The surface covered by this nanobody lay on a bacterial acylphosphatase. It comprised a helix bearing both small and charged side chains, an exposed phenylalanine on the loop before it, and a neighbouring tryptophan and pair of prolines. All the structures and binding outcomes here were computer predictions, and none was measured.

The target: MEMYQSHLIVSGRVQGVFYRASCQDVAVKYGLNGWVKNLSTGDVEVLVQGEKEQIEKLIEWCKKGPPNAKVSDVKIEWQEMSEEINGFSVR

The starting nanobody: EVQLVESGGGLVQPGGSLRLSCVGSGRTFSDLAHGWYRQAPGQEPEFLARIYNPTYTIYADSVKGRFTISRDLAKSTVYLQMDYLKPEDTAVYYCNAFDDDVVTLAWGQGTQVTVSS

Structure prediction before any mutation:
């Protein structure tokens, strides 16, 4: 299977609502690797690696987030694979 | 400051059911997320289920369809309903609570579940 990488910046009311924990749960469900973290700007940053279709499913979830989130934007950048990450962590 | 106490474990026959309770104390129960884990002797802890405010739930594949996590905010209690129990469900069951930074604030002391004839 060909591996892909995507970098996401999620904006809105996305910190303090369990966005990162929920994102990790969804990524693990889809067999995706990478990480998610809060930025000092108030945004959430995601780096995700895996099968393209599964990454696309995570991206669609990211546009909604968990119930208490209010996502206003998801900026998506597909990239060349960096070093392979094992697992999906919250940073 | 956050304390959790599990209860409801015991001996049950295969195919039976149990409901575990995890009673929290402290100031912020409704602001936390909660999870259930189990550990059999000599094994790594296994994630079972997690609940986020208000009713967002996640389950491990190994228990999906048999276990249900829920909570009663008025009682500061998280529940794990376990149905169709099997001998391999035998373990000590733990609840935890964590905040938005995914920092575990507390673990309970555990409640033993034994599934045997």
């Amino acid at each position: 299977m060909e591996m892909y990488q995507s970098h996401l910046i999620v904006s809105g009311r996305v910190q303090g609502v369990f966005y990162r924990a929920s994102c990790q749960d969804v990524a693990v469900k889809y067999g995706l690797n990478g990480w998610v973290k809060n930025l000092s700007t108030g945004d959430v940053e995601v780096l995700v690696q895996g099968e393209k279709e599964q990454i696309e499913k995570l991206i669609e979830w990211c546009k909604k987030g968990p119930p208490n989130a209010k996502v206003s934007d998801v900026k998506i950048e597909w990239q060349e694979m960096s070093e392979e990450i094992n697992g999906f962590s919250v940073r | 400051e956050v304390q959790l106490v599990e209860s409801g474990g015991g001996l049950v026959q295969p195919g039976g059911s149990l409901r575990l309770s995890c009673v929290g104390s402290g100031r912020t129960f409704s602001d936390l997320a909660h999870g259930w884990y189990r550990q059999a002797p000599g094994q790594e802890p296994e994630f079972l289920a997690r609940i986020y405010n208000p009713t967002y739930t996640i389950y491990a594949d190994s228990v999906k369809g048999r276990f249900t996590i829920s909570r009663d905010l008025a009682k500061s209690t998280v529940y794990l309903q376990m149905d169709y129990l099997k001998p391999e469900d035998t373990a000590v069951y733990y609840c935890n609570a964590f905040d938005d930074d995914v920092v575990t604030l507390a673990w309970g002391q555990g409640t033993q579940v034994t599934v045997s004839s």

Numbering ran sequentially along each chain, not by an antibody scheme. Every swap was made in the binder, and each mutant was compared with the template, the best design up to that point.

We begin with phenylalanine 98 to tryptophan, in CDR3, where the original ring rested against the target's Phe18. The mutant scored below the template. It had no reliable docked position, perhaps because the larger ring crowded Phe18.

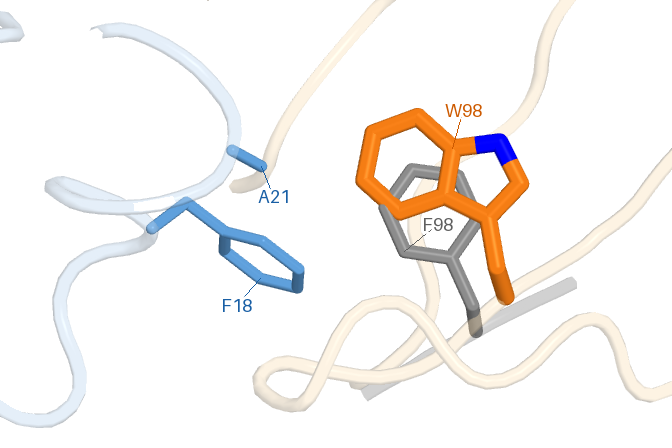
Phenylalanine 98 to tryptophan beside Phe18 and Ala21, with the old side chain gray, the new one orange and the target's residues blue. Throughout, dashed lines are the polar contacts of just the one model drawn; the description keeps to bonds found in a majority of the models.

Next came tyrosine 52 to phenylalanine with isoleucine 58 to leucine, in CDR2. Tyr52 lay against the target's Phe18, Ala21 and Ser22 and hydrogen-bonded to Asp25 and the Ala21 backbone, while Ile58 leaned on Asp25. The pair brought a predicted loss and an uncertain placement. The missing hydroxyl was a plausible cause, though leucine could have contributed.

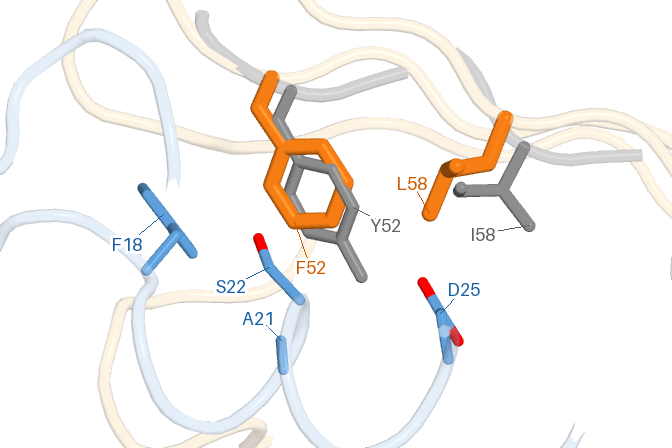
Tyrosine 52 to phenylalanine and isoleucine 58 to leucine, with target Phe18, Ala21, Ser22 and Asp25.

Tyrosine 56 to glycine removed a CDR2 side chain that touched the target's Ser22 and Pro67 and hydrogen-bonded to Trp61. This scored below the template, with no dependable binding mode. Glycine could supply neither the packing nor that bond, and may have loosened the loop.

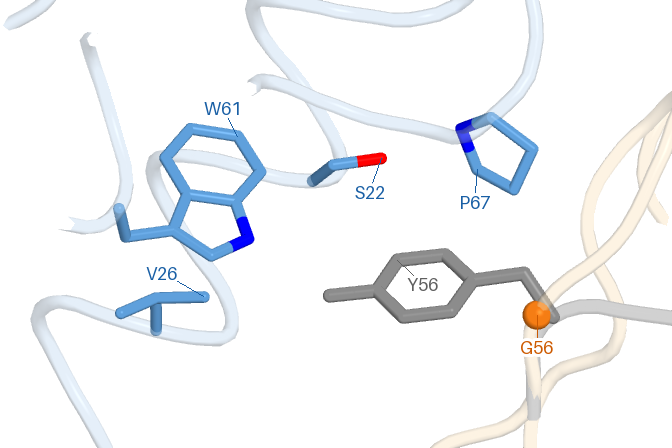
Tyrosine 56 to glycine, overlaid on the template's pose, with target Ser22, Trp61 and Pro67.

Leucine 32 to isoleucine was paired with aspartate 100 to glutamate. Leu32, in CDR1, only grazed the target's Phe18. Asp100 nestled against Gly16 and Phe18, hydrogen-bonded to the target backbone from Gly16 to Phe18, and met Arg20 through a backbone hydrogen bond and a salt bridge. The outcome was a predicted loss, with docking unresolved. Glutamate may have been too long for that loop, but neither swap was tested alone.

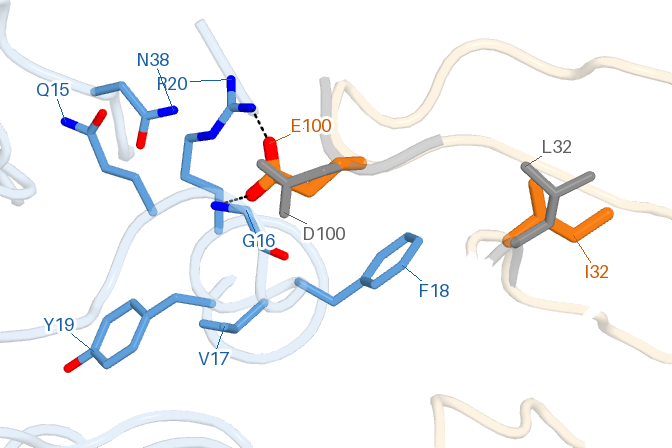
Aspartate 100 to glutamate and leucine 32 to isoleucine, with target Gly16, Val17, Phe18 and Arg20.

Tyrosine 52 to threonine, on its own, replaced the ring spanning the target's Phe18, Ala21 and Ser22. It scored below the template and found no convincing fit. Threonine kept a hydroxyl, but probably could not reach Asp25 or fill the space.

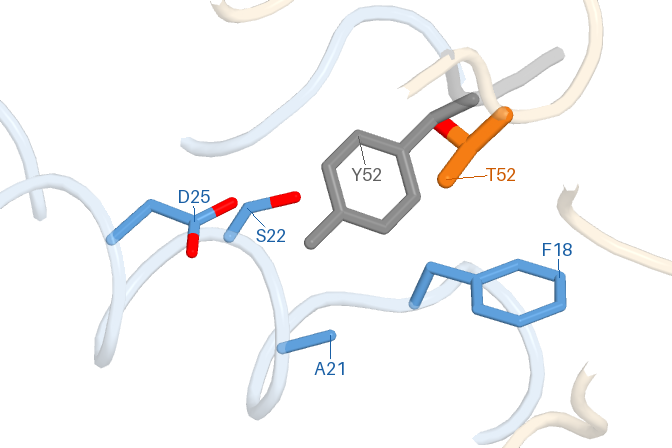
Tyrosine 52 to threonine, with target Phe18, Ala21, Ser22 and Asp25.

Another mutant combined tyrosine 52 to phenylalanine, asparagine 53 to aspartate and proline 54 to aspartate. Beside the closely engaged Tyr52, Asn53 brushed the target's Asn68, and Pro54 brushed Pro67 and Asn68. A predicted loss followed, without a trustworthy complex. The absent hydroxyl was again a suspect, although the added charges could not be excluded.

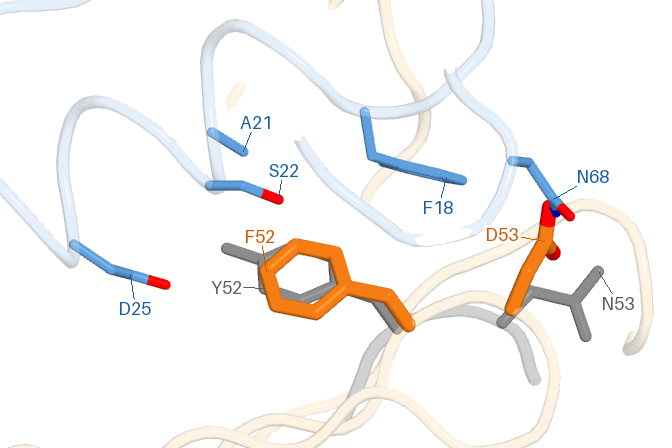
Tyrosine 52 to phenylalanine and asparagine 53 to aspartate, with target Phe18, Asp25 and Asn68.

Leucine 32 to glutamine and tyrosine 52 to histidine changed a marginal neighbour of the target's Phe18 and a hydrogen-bond partner of Asp25. Together they scored below the template, and their orientation stayed uncertain. Histidine was possibly too short to copy tyrosine's bonds, though its effect was not isolated.

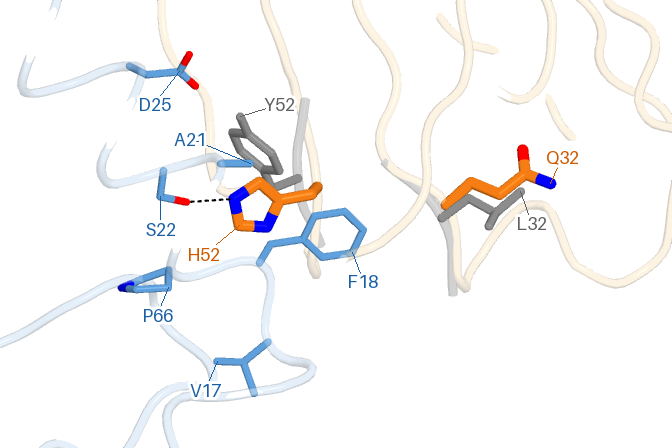
Tyrosine 52 to histidine and leucine 32 to glutamine, with target Phe18, Ala21, Ser22 and Asp25.

Leucine 32 to tyrosine and aspartate 99 to glutamate involved residues that merely skimmed the target's Phe18. The mutant showed a predicted loss and could not be placed reliably. Such faint original contacts did not explain the result.

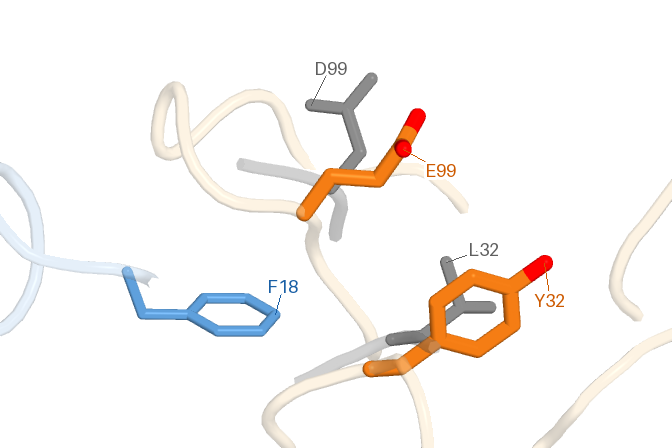
Aspartate 99 to glutamate and leucine 32 to tyrosine, with target Phe18.

Tyrosine 56 to leucine put an aliphatic group where the ring had met the target's Ser22, Pro67 and Trp61. It scored below the template, with no settled pose. Hydrophobic bulk alone apparently could not replace a flat ring with a hydrogen-bonding tip.

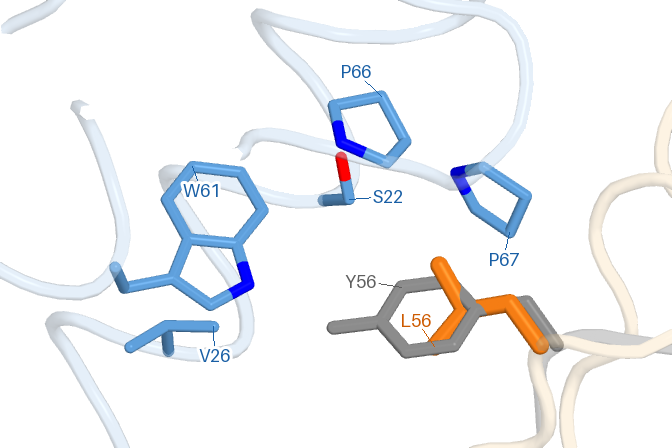
Tyrosine 56 to leucine, with target Ser22, Trp61, Pro66 and Pro67.

Aspartate 31 to glycine, leucine 32 to tyrosine and arginine 50 to valine came together. The first two residues lightly touched the target's Phe18, while Arg50 formed a salt bridge with Asp25. This was a predicted loss, with no credible docking. Removing the bridge seemed a likely reason, but Tyr32 had also appeared in an earlier losing mutant.

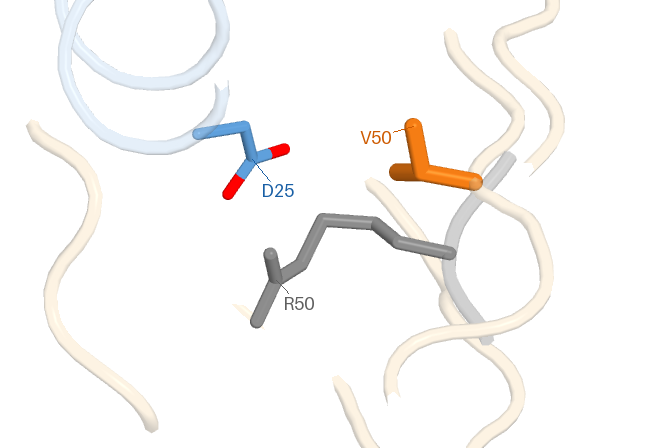
Arginine 50 to valine, with target Asp25.

Phenylalanine 98 to isoleucine returned to the ring that rested on the target's Phe18. This mutant scored far above the template and took its place. Ile98 itself only grazed Phe18 and Ala21, but contacts shifted elsewhere. The binder's framework Phe47 now lay against Asp25, Ile58 reached Ser22, and Tyr52 gained a hydrogen bond to the Ser22 backbone. Meanwhile Asp100 gave up its Arg20 salt bridge and its bonds to the Gly16 and Phe18 backbone. The smaller side chain probably let the binder settle against the helix, a reading consistent with the loss seen for tryptophan.

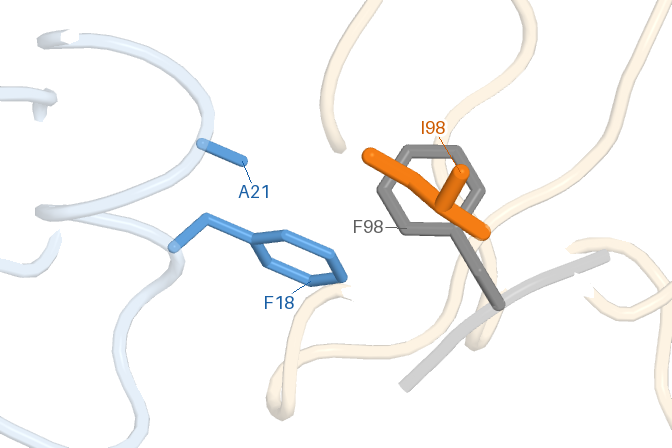
Phenylalanine 98 to isoleucine, with target Phe18 and Ala21.

On that template, tyrosine 59 to threonine altered a residue at the fringe of the target's Lys29. The mutant scored about level and was not kept. Threonine made equally slight contact, suggesting that the ring contributed little.

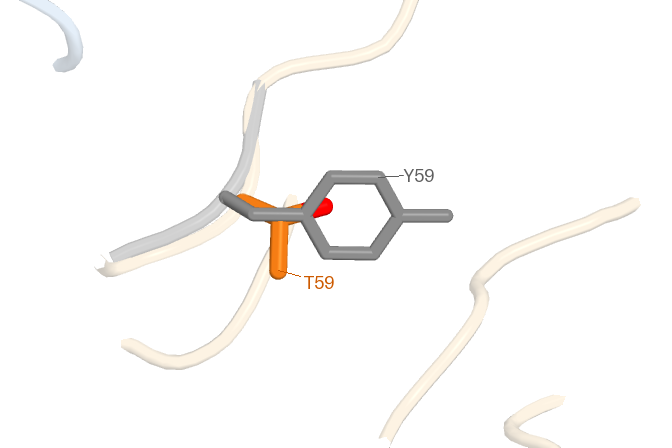
Tyrosine 59 to threonine, with no target residue near enough to draw.

Proline 54 to glutamate was then joined with tyrosine 59 to lysine. Pro54 by now had no consistent target contact, and Tyr59 just reached Lys29. The result was a predicted gain, and both swaps entered the template. Neither new residue made a firm contact, but the binder's Lys64 no longer sat close to the target's Lys29. Relief of that repulsion may have helped, though neither swap could be credited alone.

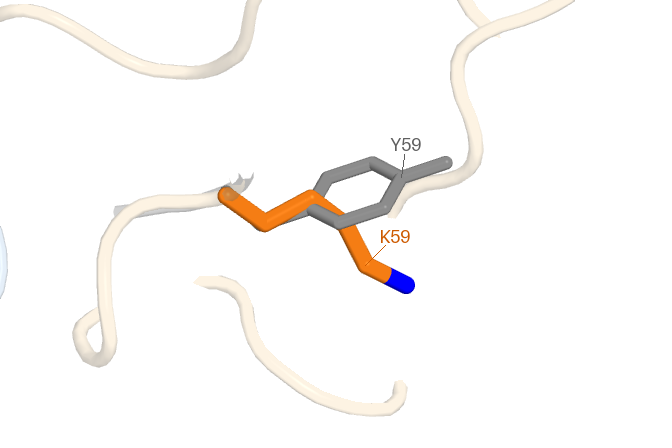
Tyrosine 59 to lysine, with no target residue close enough to show.

Tyrosine 52 to threonine and tyrosine 56 to leucine were now combined. Tyr52 held the target's Phe18, Ala21, Ser22 and Asp25, while Tyr56 lay on Pro66 and Pro67 and bonded to Trp61. The mutant scored far below the template and lacked a reliable pose. Each swap had already lost alone, so both rings probably still mattered.

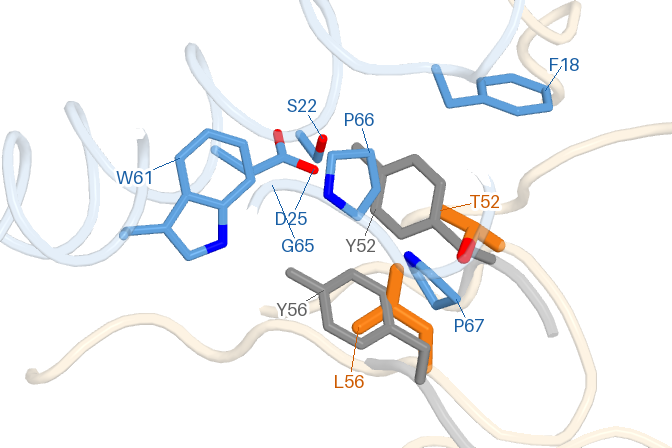
Tyrosine 52 to threonine and tyrosine 56 to leucine, overlaid on the template's pose, with target Phe18, Asp25, Trp61 and Pro67.

Next were tyrosine 56 to isoleucine, isoleucine 58 to lysine and aspartate 99 to tyrosine. Tyr56 covered the target's prolines, Ile58 fitted against Ser22, Asp25 and Val26, and Asp99 skimmed Phe18. A large predicted loss resulted, with the placement undetermined. Losing the ring or forcing a charge into a packed site could each have been responsible.

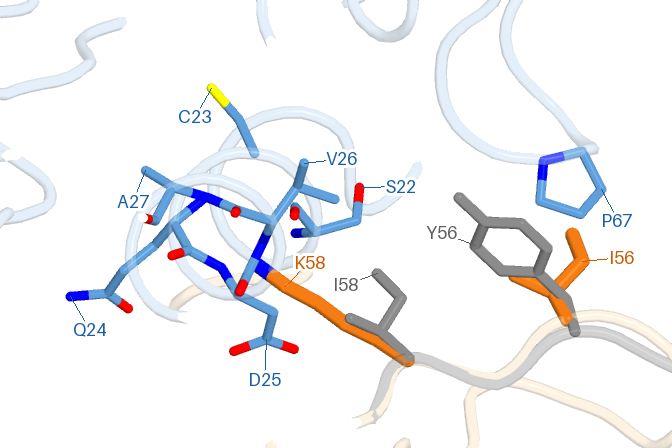
Tyrosine 56 to isoleucine and isoleucine 58 to lysine, overlaid on the template's pose, with target Ser22, Asp25, Val26 and Pro67.

Asparagine 53 to aspartate came with threonine 55 to aspartate and aspartate 100 to serine. Asn53 grazed the target's Pro67, Thr55 had no steady partner, and Asp100 sat against Gly16 and Phe18. This mutant scored above the template, and all three swaps were carried forward. Asp53 hydrogen-bonded to the target's Asn68, Asp55 had no regular contact, and Ser100 preserved the packing, while the binder's Asp101 lost its salt bridge with Arg20. The new bond may have helped, as may having an uncharged residue against the target loop, but the effects were not separated.

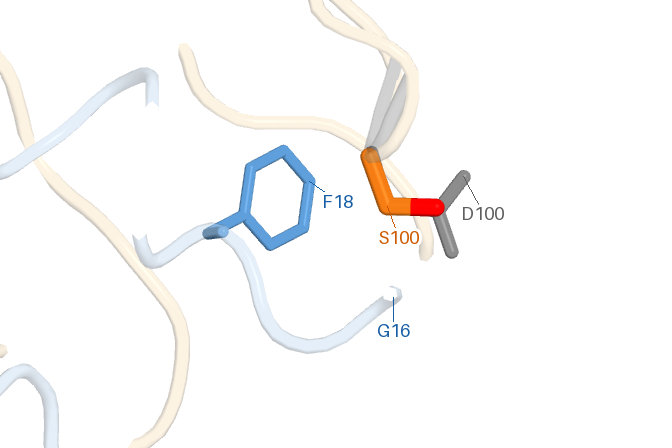
Aspartate 100 to serine, with target Gly16 and Phe18.

Tyrosine 56 to histidine offered a different ring to the target's Trp61, Pro66 and Pro67. It scored far below the template, with no dependable arrangement. The smaller, more polar ring probably could not both cover the prolines and reach Trp61.

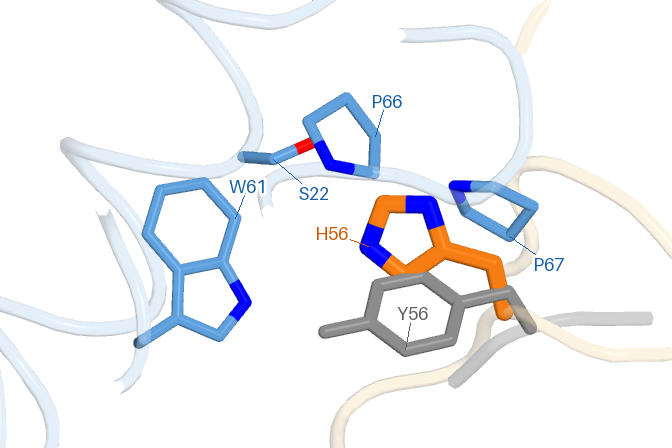
Tyrosine 56 to histidine, with target Ser22, Trp61, Pro66 and Pro67.

The best design therefore carried Asp53, Glu54, Asp55, Lys59, Ile98 and Ser100. It scored far above the start, with a confidently modelled interface in which Glu54 also rested on the target's Pro67.

Its sequence: EVQLVESGGGLVQPGGSLRLSCVGSGRTFSDLAHGWYRQAPGQEPEFLARIYDEDYTIKADSVKGRFTISRDLAKSTVYLQMDYLKPEDTAVYYCNAIDSDVVTLAWGQGTQVTVSS

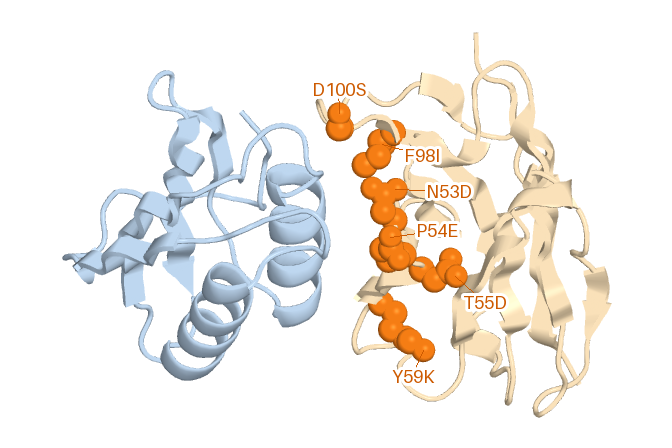
The whole final complex, with the target pale blue, the binder pale orange and the side chains that differ from the start as orange spheres.

So what did this target want? The predictions favored tyrosine at binder position 52, lying along Phe18, Ala21 and Ser22 and hydrogen-bonding to the helix, and tyrosine at 56, covering the prolines and bonding to Trp61. Every mutant replacing either scored lower. Around the target's Asp25 they favored a positive partner in Arg50, flanked by hydrophobic Phe47 and Ile58, although these positions were never tested alone.

Near the target's Phe18, they favored compact side chains: isoleucine at 98, the largest gain, alongside Ala33 and Ser100, with Val102 resting on Arg20, Ala21 and Val90. Aspartate at 53 suited Asn68 as part of a combined change, whereas salt bridges to Arg20 appeared dispensable. The things to avoid, by these predictions, were a large aromatic ring at 98, substitutes for the tyrosines at 52 and 56 and, more tentatively, a positive charge crowding Lys29.